# Fitting a minibinder to ParE

The surface this binder covers on ParE, a plasmid stabilization system protein from Methylobacteriaceae, consists of a short strand and two helices, with hydrophobic side chains lying among charged ones. Every structure and binding outcome here is computed rather than measured.

The target sequence: MRLRLTRPAASQLDKVLAYLDRRNPQGARKVQQRLGAAMDLLLHHPFAGSRTARPGIRRLMARPYPYAITYQVAANEIVILGIRHTARRPQP

The starting 94-residue binder: MTDEEAAREIARRFRDADRVWVARTPTVVWVWARLAERDERGRVVRPRPVVVVVTPATGEPQVANEDPDELAERFAREVLEVLREAGWVAPPAQ

This is the structural model for those sequences.
């Protein structure tokens, strides 16, 4: 099982970490480590993420941090489609 | 050697990348950076992210980005050299 990042996913990852590094370098490293562990989890458990409204696309939360990884499972490959901040809270 | 020390060593040895981060997991080492070639005036041209995944058990580096260019592949080889010197990956197969 291999992992691949789409061009948009790689760009989103870079933006997330660059933003955090400017504001909190130690926090940025911890988030990076958690994202790496989340991607490692997907290599062993490709279906660990929840289904989304889009067919074939799943989402894994990088708890405790407010970031989500969207991805799909191909034959021998995890394709990372996006890495995005999940700070949107439903408003009453 | 810590993940941060590994990141600093990679950055020291590969001048065409910056913002190097390392995340070591039980099964792989993640190395993320910005490729940052400089022109003759020292300006960064075409900065772009790179993600390298190294499998410690095999020592095989993979550029996870789609369609990696030559610079990304050279970065991956330097990453492997640093991790190998640190004892984080298996020696090359014979």
């Amino acid at each position: 099982m291999r992992l691949r990042l789409t061009r948009p996913a790689a760009s989103q990852l870079d933006k997330v970490l660059a933003y955090l590094d400017r504001r909190n370098p130690q926090g940025a490293r911890k988030v990076q480590q958690r994202l790496g562990a989340a991607m490692d989890l997907l290599l062993h458990h490709p279906f660990a993420g929840s289904r989304t409204a889009r067919p074939g696309i799943r989402r894994l939360m990088a708890r405790p941090y407010p970031y989500a990884i969207t991805y799909q499972v191909a034959a021998n490959e995890i394709v990372i489609l996006g890495i995005r901040h999940t700070a949107r809270r439903p408003q009453p | 050697m810590t993940d941060e020390e590994a990141a600093r060593e990679i950055a020291r040895r590969f001048r065409d990348a910056d913002r190097v981060w390392v995340a070591r997991t039980p099964t792989v080492v993640w190395v993320w950076a910005r490729l940052a070639e400089r022109d003759e005036r020292g300006r960064v041209v075409r900065p772009r992210p790179v993600v390298v995944v190294v499998t410690p058990a095999t020592g095989e580096p993979q550029v996870a980005n789609e369609d990696p260019d030559e610079l990304a592949e050279r970065f991956a080889r330097e990453v492997l050299e640093v991790l190998r010197e640190a004892g984080w990956v298996a020696p090359p197969a014979q």

Each variant makes replacements in the binder and is compared with the running best, initially the starting design.

## 1. What does W32R + E66D do?

Binder W32 rests against target L13, L17, Q32, L35 and G36, while binder E66 contacts target R4 through R7. This variant is predicted to bind more weakly. The arginine forms a salt bridge with target D14 but gives up most of the packing, and the shorter aspartate loses a hydrogen bond to target R7's backbone. Either loss could matter.

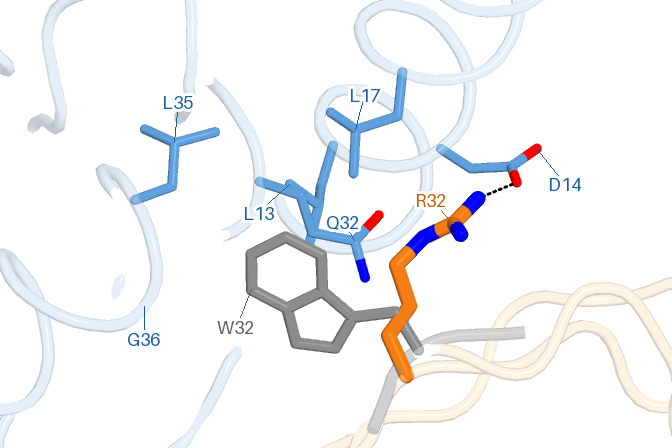
W32R near target L13, D14 and L17, with the old side chain gray, the new one orange and target residues blue. The close-ups each come from a single predicted structure, whose polar contacts are dashed; the text follows the consensus of the predictions, so the two can differ.

## 2. How does W32F + Q62R fare?

The ring beside target L13 and L17 shrinks, and arginine replaces binder Q62, which touches target R2 and hydrogen-bonds to L3's backbone. Predicted binding is much weaker. The binder shifts, with phenylalanine still reaching both helix leucines but arginine only grazing the target strand. The shift may matter more than either side chain alone.

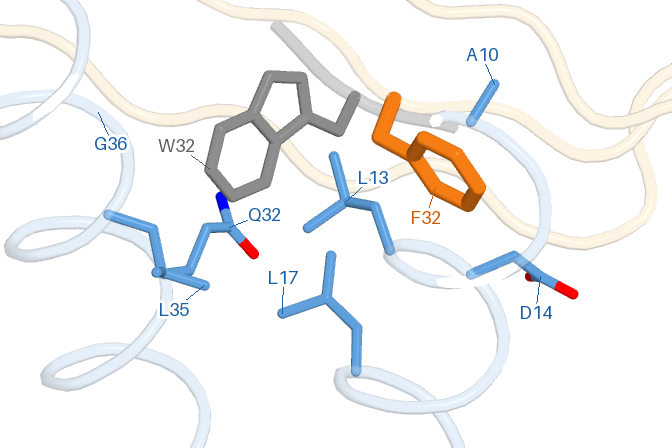
W32F beside target L13, D14 and L17.

## 3. What about R19W + W32T?

Binder R19, in a loop, only brushes target A18, whereas W32 on the binder's second strand spans both target helices. Predicted binding is about unchanged. Threonine makes little contact, but the new tryptophan settles against target A18, perhaps offsetting the loss. The running best stays.

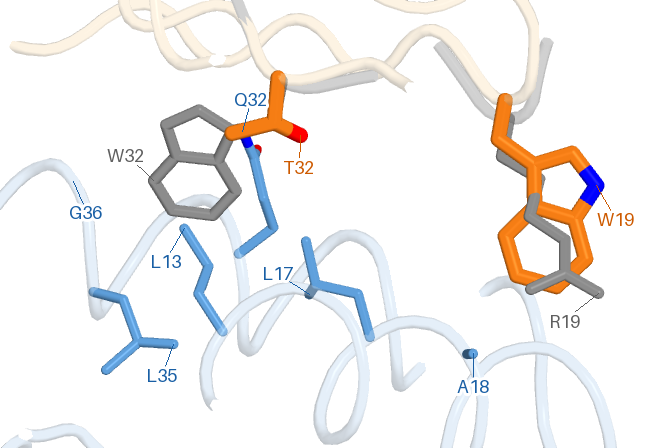
W32T and R19W with target L13, L17, A18 and Q32.

## 4. What follows from D3H + W30Y + W32K + Q62M?

Binder W30 lies against target L3, G36 and M39. It changes along with neighboring W32, the strand contact Q62, and binder D3, which grazes target Q33. The variant is predicted to bind much more weakly. No reliable bound arrangement emerges, so blaming the loss of two large hydrophobic rings is only a guess.

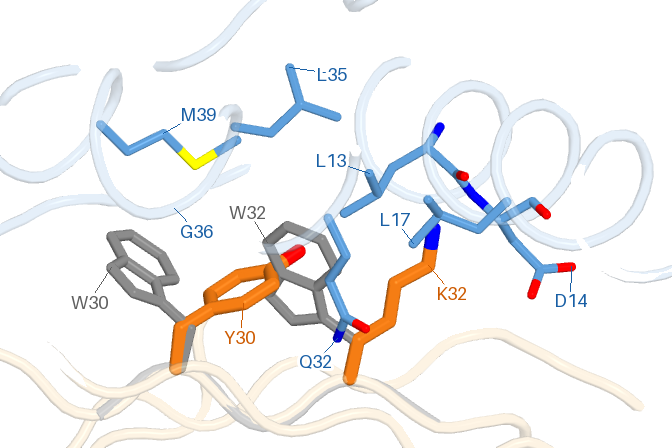
W30Y and W32K, overlaid on the earlier design's pose, near target L13, L17, G36 and M39.

## 5. Where does D3S + P26Y + W32I + A64F lead?

Binder D3 and P26 skim target Q33 and D40, respectively. Binder W32 lies between the helices, and A64 pairs its backbone with target L5's. Much weaker binding is predicted. The binder's placement is again uncertain, leaving no contacts to explain the result.

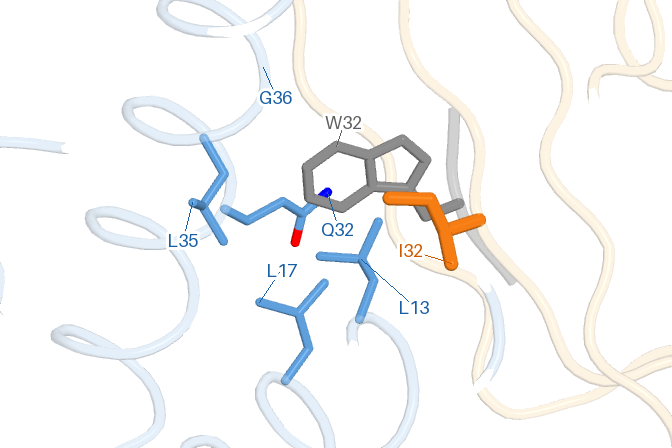
W32I among target L13, L17, Q32 and L35.

## 6. What happens with E4R + A64S?

E4, on the binder's first helix, forms a salt bridge with target R29, and binder A64 adjoins target L5. The pair is predicted to bind more weakly. Serine keeps the backbone pairing and adds a hydrogen bond to target L3, but arginine puts a positive charge beside target R29. Trading attraction for repulsion probably outweighs the extra bond.

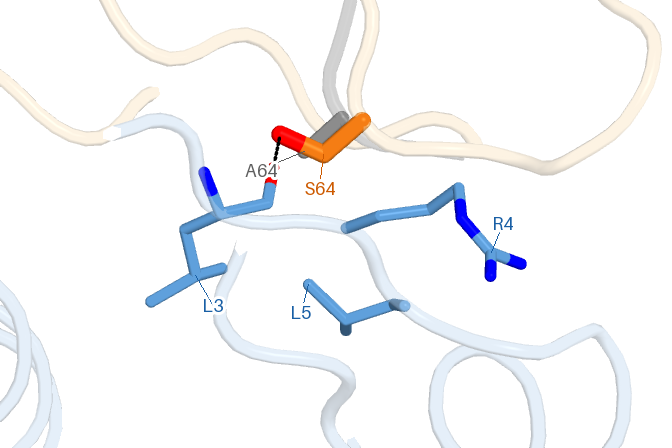
A64S alongside target L3, R4 and L5.

## 7. How does A23M + W30K compare?

Binder A23 hardly reaches target Q33, while binder W30 covers target L3, G36 and M39. Binding is expected to weaken. Methionine meets target A37, and lysine preserves a hydrogen bond to target G36's backbone but loses L3 and M39. A slim, charged chain probably covers this nonpolar patch poorly.

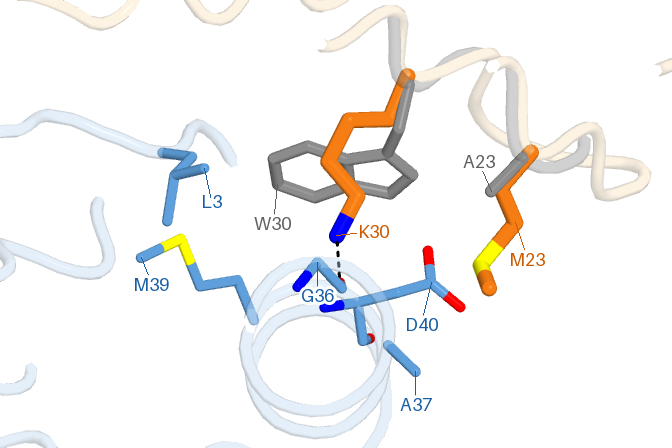
W30K and A23M near target G36, A37, M39 and D40, with the old binder overlaid on the new pose.

## 8. What comes of W21Q + A64D?

Binder W21 leans on target Q32, and binder A64 hydrogen-bonds to target L5. This variant is predicted to bind far more weakly. Glutamine retains the Q32 contact, but binder positions 64 and 66 both lose their backbone bonds to target L5. Disrupted pairing along the strand is a plausible cause.

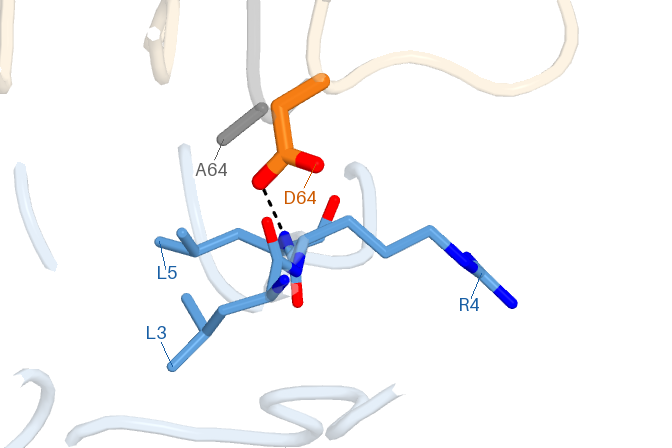
A64D next to target L3, R4 and L5.

## 9. And T25Q + W32F + P56R + Q62R?

Two replacements join the second variant's pair, at binder T25, which touches target D40, and binder P56, which has no lasting contact. Predicted binding stays about level, so none is kept. Phenylalanine now meets target Q32 and M39. Binder R62 holds the bond to target L3 despite the nearby positive R2, which may help explain why the pair is tolerated here.

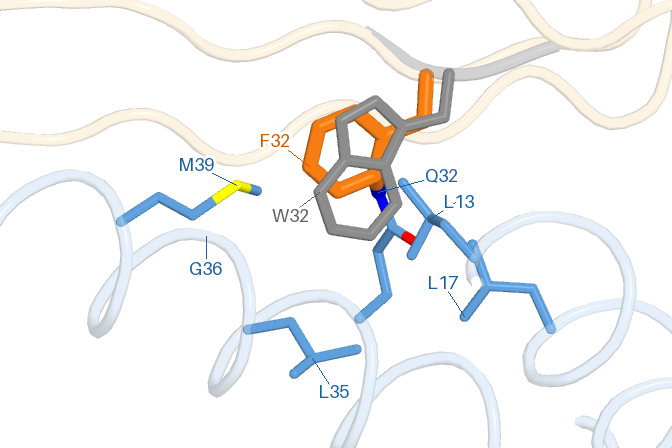
W32F with target L13, L17, Q32 and M39.

## 10. What does V51L + N65F change?

V51, on the binder's third strand, sits against target L5, and binder N65 lightly touches target L5 and A10. The prediction is much weaker binding. Both new side chains are larger, yet neither makes much contact, suggesting that their shapes fit poorly here.

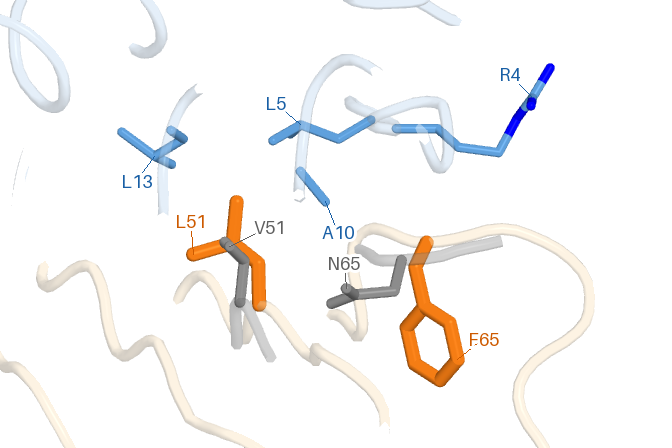
N65F and V51L near target R4, L5, A10 and L13.

## 11. How does W32F + P56R turn out?

Binder W32, between the target helices, and the noncontacting P56 now change on their own. This variant is predicted to bind more tightly and becomes the running best. Phenylalanine nestles against target L13, D14 and L17, while binder W21 gains target A28. The smaller ring may let its neighbors settle, though binder R56 could contribute without steady contact.

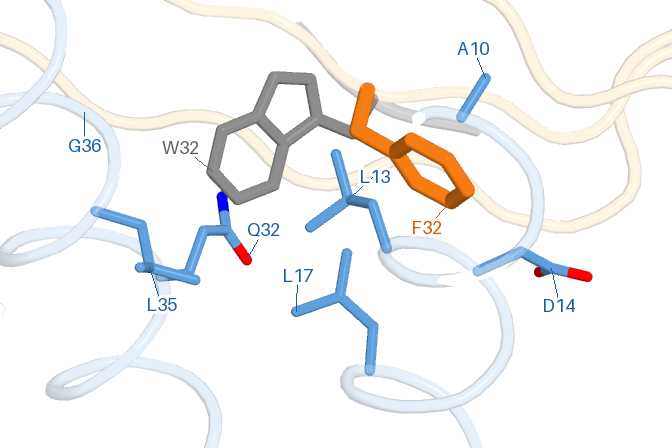
W32F amid target A10, L13, D14 and L17.

## 12. What is the effect of V22M + V51I?

Binder V22's backbone hydrogen-bonds to target Q32, and binder V51 touches target L5. Predicted binding weakens. Isoleucine adds target A10 and L13, but the bond at binder position 22 disappears and F32 loses target D14. The added packing apparently fails to cover those losses.

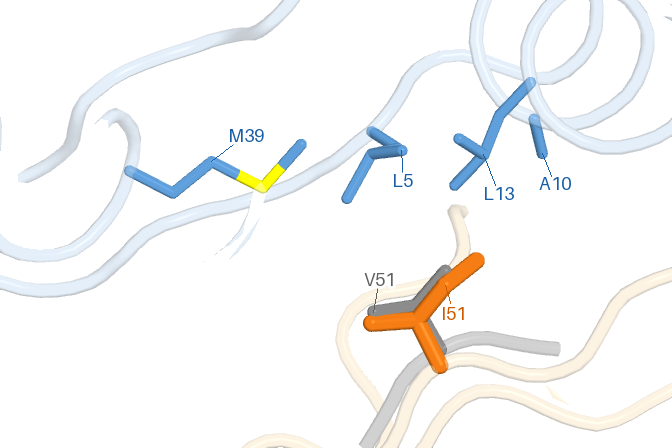
V51I with target L5, A10, L13 and M39.

## 13. Where does W21R + V28N take the design?

Binder W21 now contacts target L17, D21, A28, R29 and Q32, while binder V28 touches target D40. Tighter binding is predicted, and both replacements carry forward. Arginine keeps target L17 and Q32 and forms a salt bridge with D21. Asparagine hydrogen-bonds to target D40, and binder W30 and F32 gain packing. Giving two acidic residues polar partners plausibly helps.

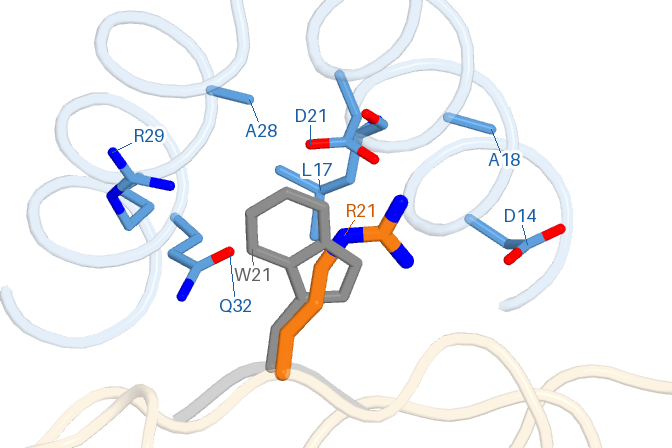
W21R beside target L17, D21 and Q32.

## 14. What happens with R21W + Q62R?

Binder R21, paired with target D21, returns to tryptophan, and binder Q62 changes beside target R2 and L3. The variant is predicted to bind more weakly. Position 21 loses its salt bridge, although binder R19 takes up target D21. Binder R62 loses the bond to target L3 and faces R2's like charge. Either replacement could be responsible.

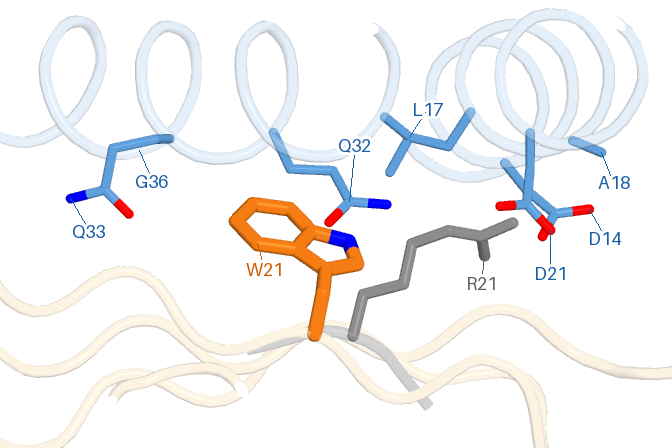
R21W near target L17, D21 and Q32.

## 15. How does N28Y + V45R + P47L + W88F fare?

Of these binder residues, only N28 steadily touches the target, at D40. The combination is predicted to bind more tightly, and all four enter the running best. Tyrosine gives up the hydrogen bond but lies across target D40 and L43, while binder R19 gains a salt bridge with target D21. Broader helix coverage may explain the gain, though the other three replacements could act indirectly.

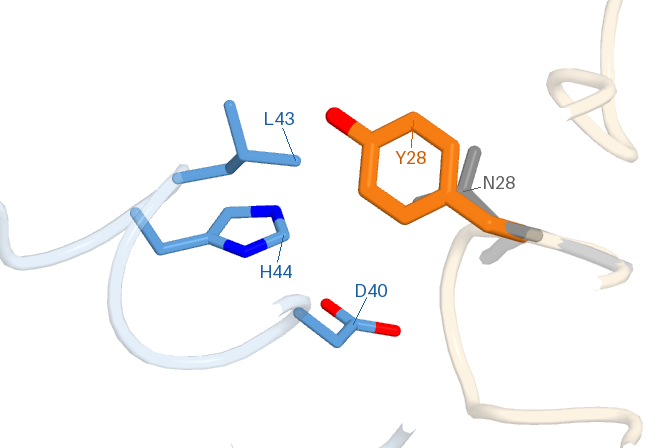
N28Y alongside target D40, L43 and H44.

## 16. What does R24F + A64V do?

Both binder residues make backbone hydrogen bonds, R24 to target Q33 and A64 to target L5. Binding is expected to be weaker. Those bonds survive and valine adds packing, but binder R19 loses its salt bridge, and contacts with target R29 and H44 diminish. The new side chains may nudge the wider interface out of place.

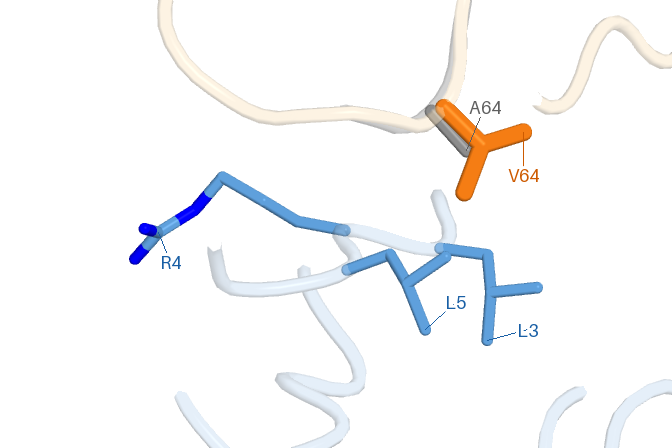
A64V beside target L3, R4 and L5.

## 17. What about Y28R + P49T?

Binder Y28 covers target D40 and L43, and binder P49 rests on target A10 and D14. This variant is predicted to bind more weakly. Arginine bonds with target D40 and H44, and threonine with target D14, but the binder's first strand loses its backbone bonds to target Q32 and Q33. The new polar contacts may not repay that loss and the cost of shedding water.

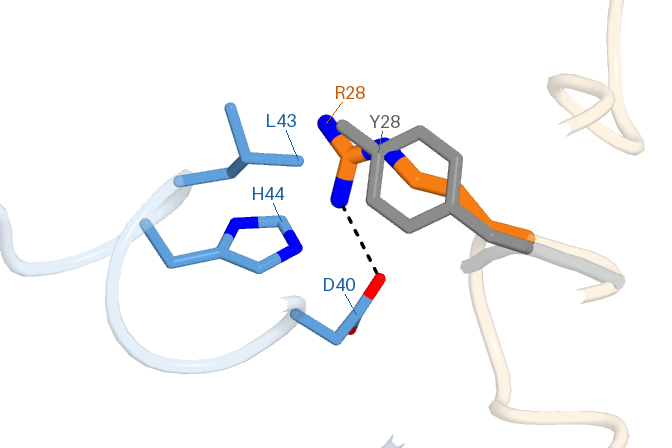
Y28R near target D40, L43 and H44.

## What does ParE want from a binder?

The overall best is variant 15, carrying W21R + V28Y + W32F + V45R + P47L + P56R + W88F. It is predicted to bind much more tightly than the starting design.

Its sequence: MTDEEAAREIARRFRDADRVRVARTPTYVWVFARLAERDERGRVRRLRPVVVVVTRATGEPQVANEDPDELAERFAREVLEVLREAGFVAPPAQ

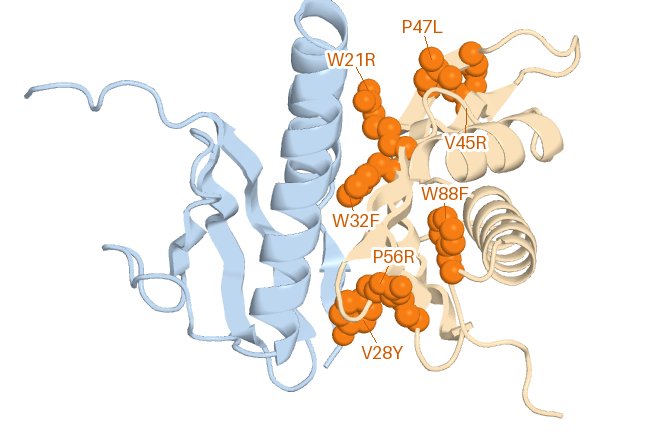
The final complex, with the target pale blue, the binder pale orange and side chains that differ from the start as orange spheres.

The predictions favor an aromatic center on the binder's second strand: Y28 over target D40 and L43, W30 over target L3, G36 and M39, and F32 against target L13 and L17. Around it they favor complementary charges, with binder R19 and R21 facing target D21 and binder E4 facing target R29. They also favor preserving backbone hydrogen bonds, from binder positions 22 and 24 to target Q32 and Q33, and from binder Q62, A64 and E66 to the target strand, with compact side chains at binder positions 51 and 64.

Replacements always came in groups, so individual preferences remain inferences. Still, the predictions argue against positive charges at binder positions 30 and 32, against arginines facing target R2 or R29, and against adding local contacts at the expense of backbone bonds.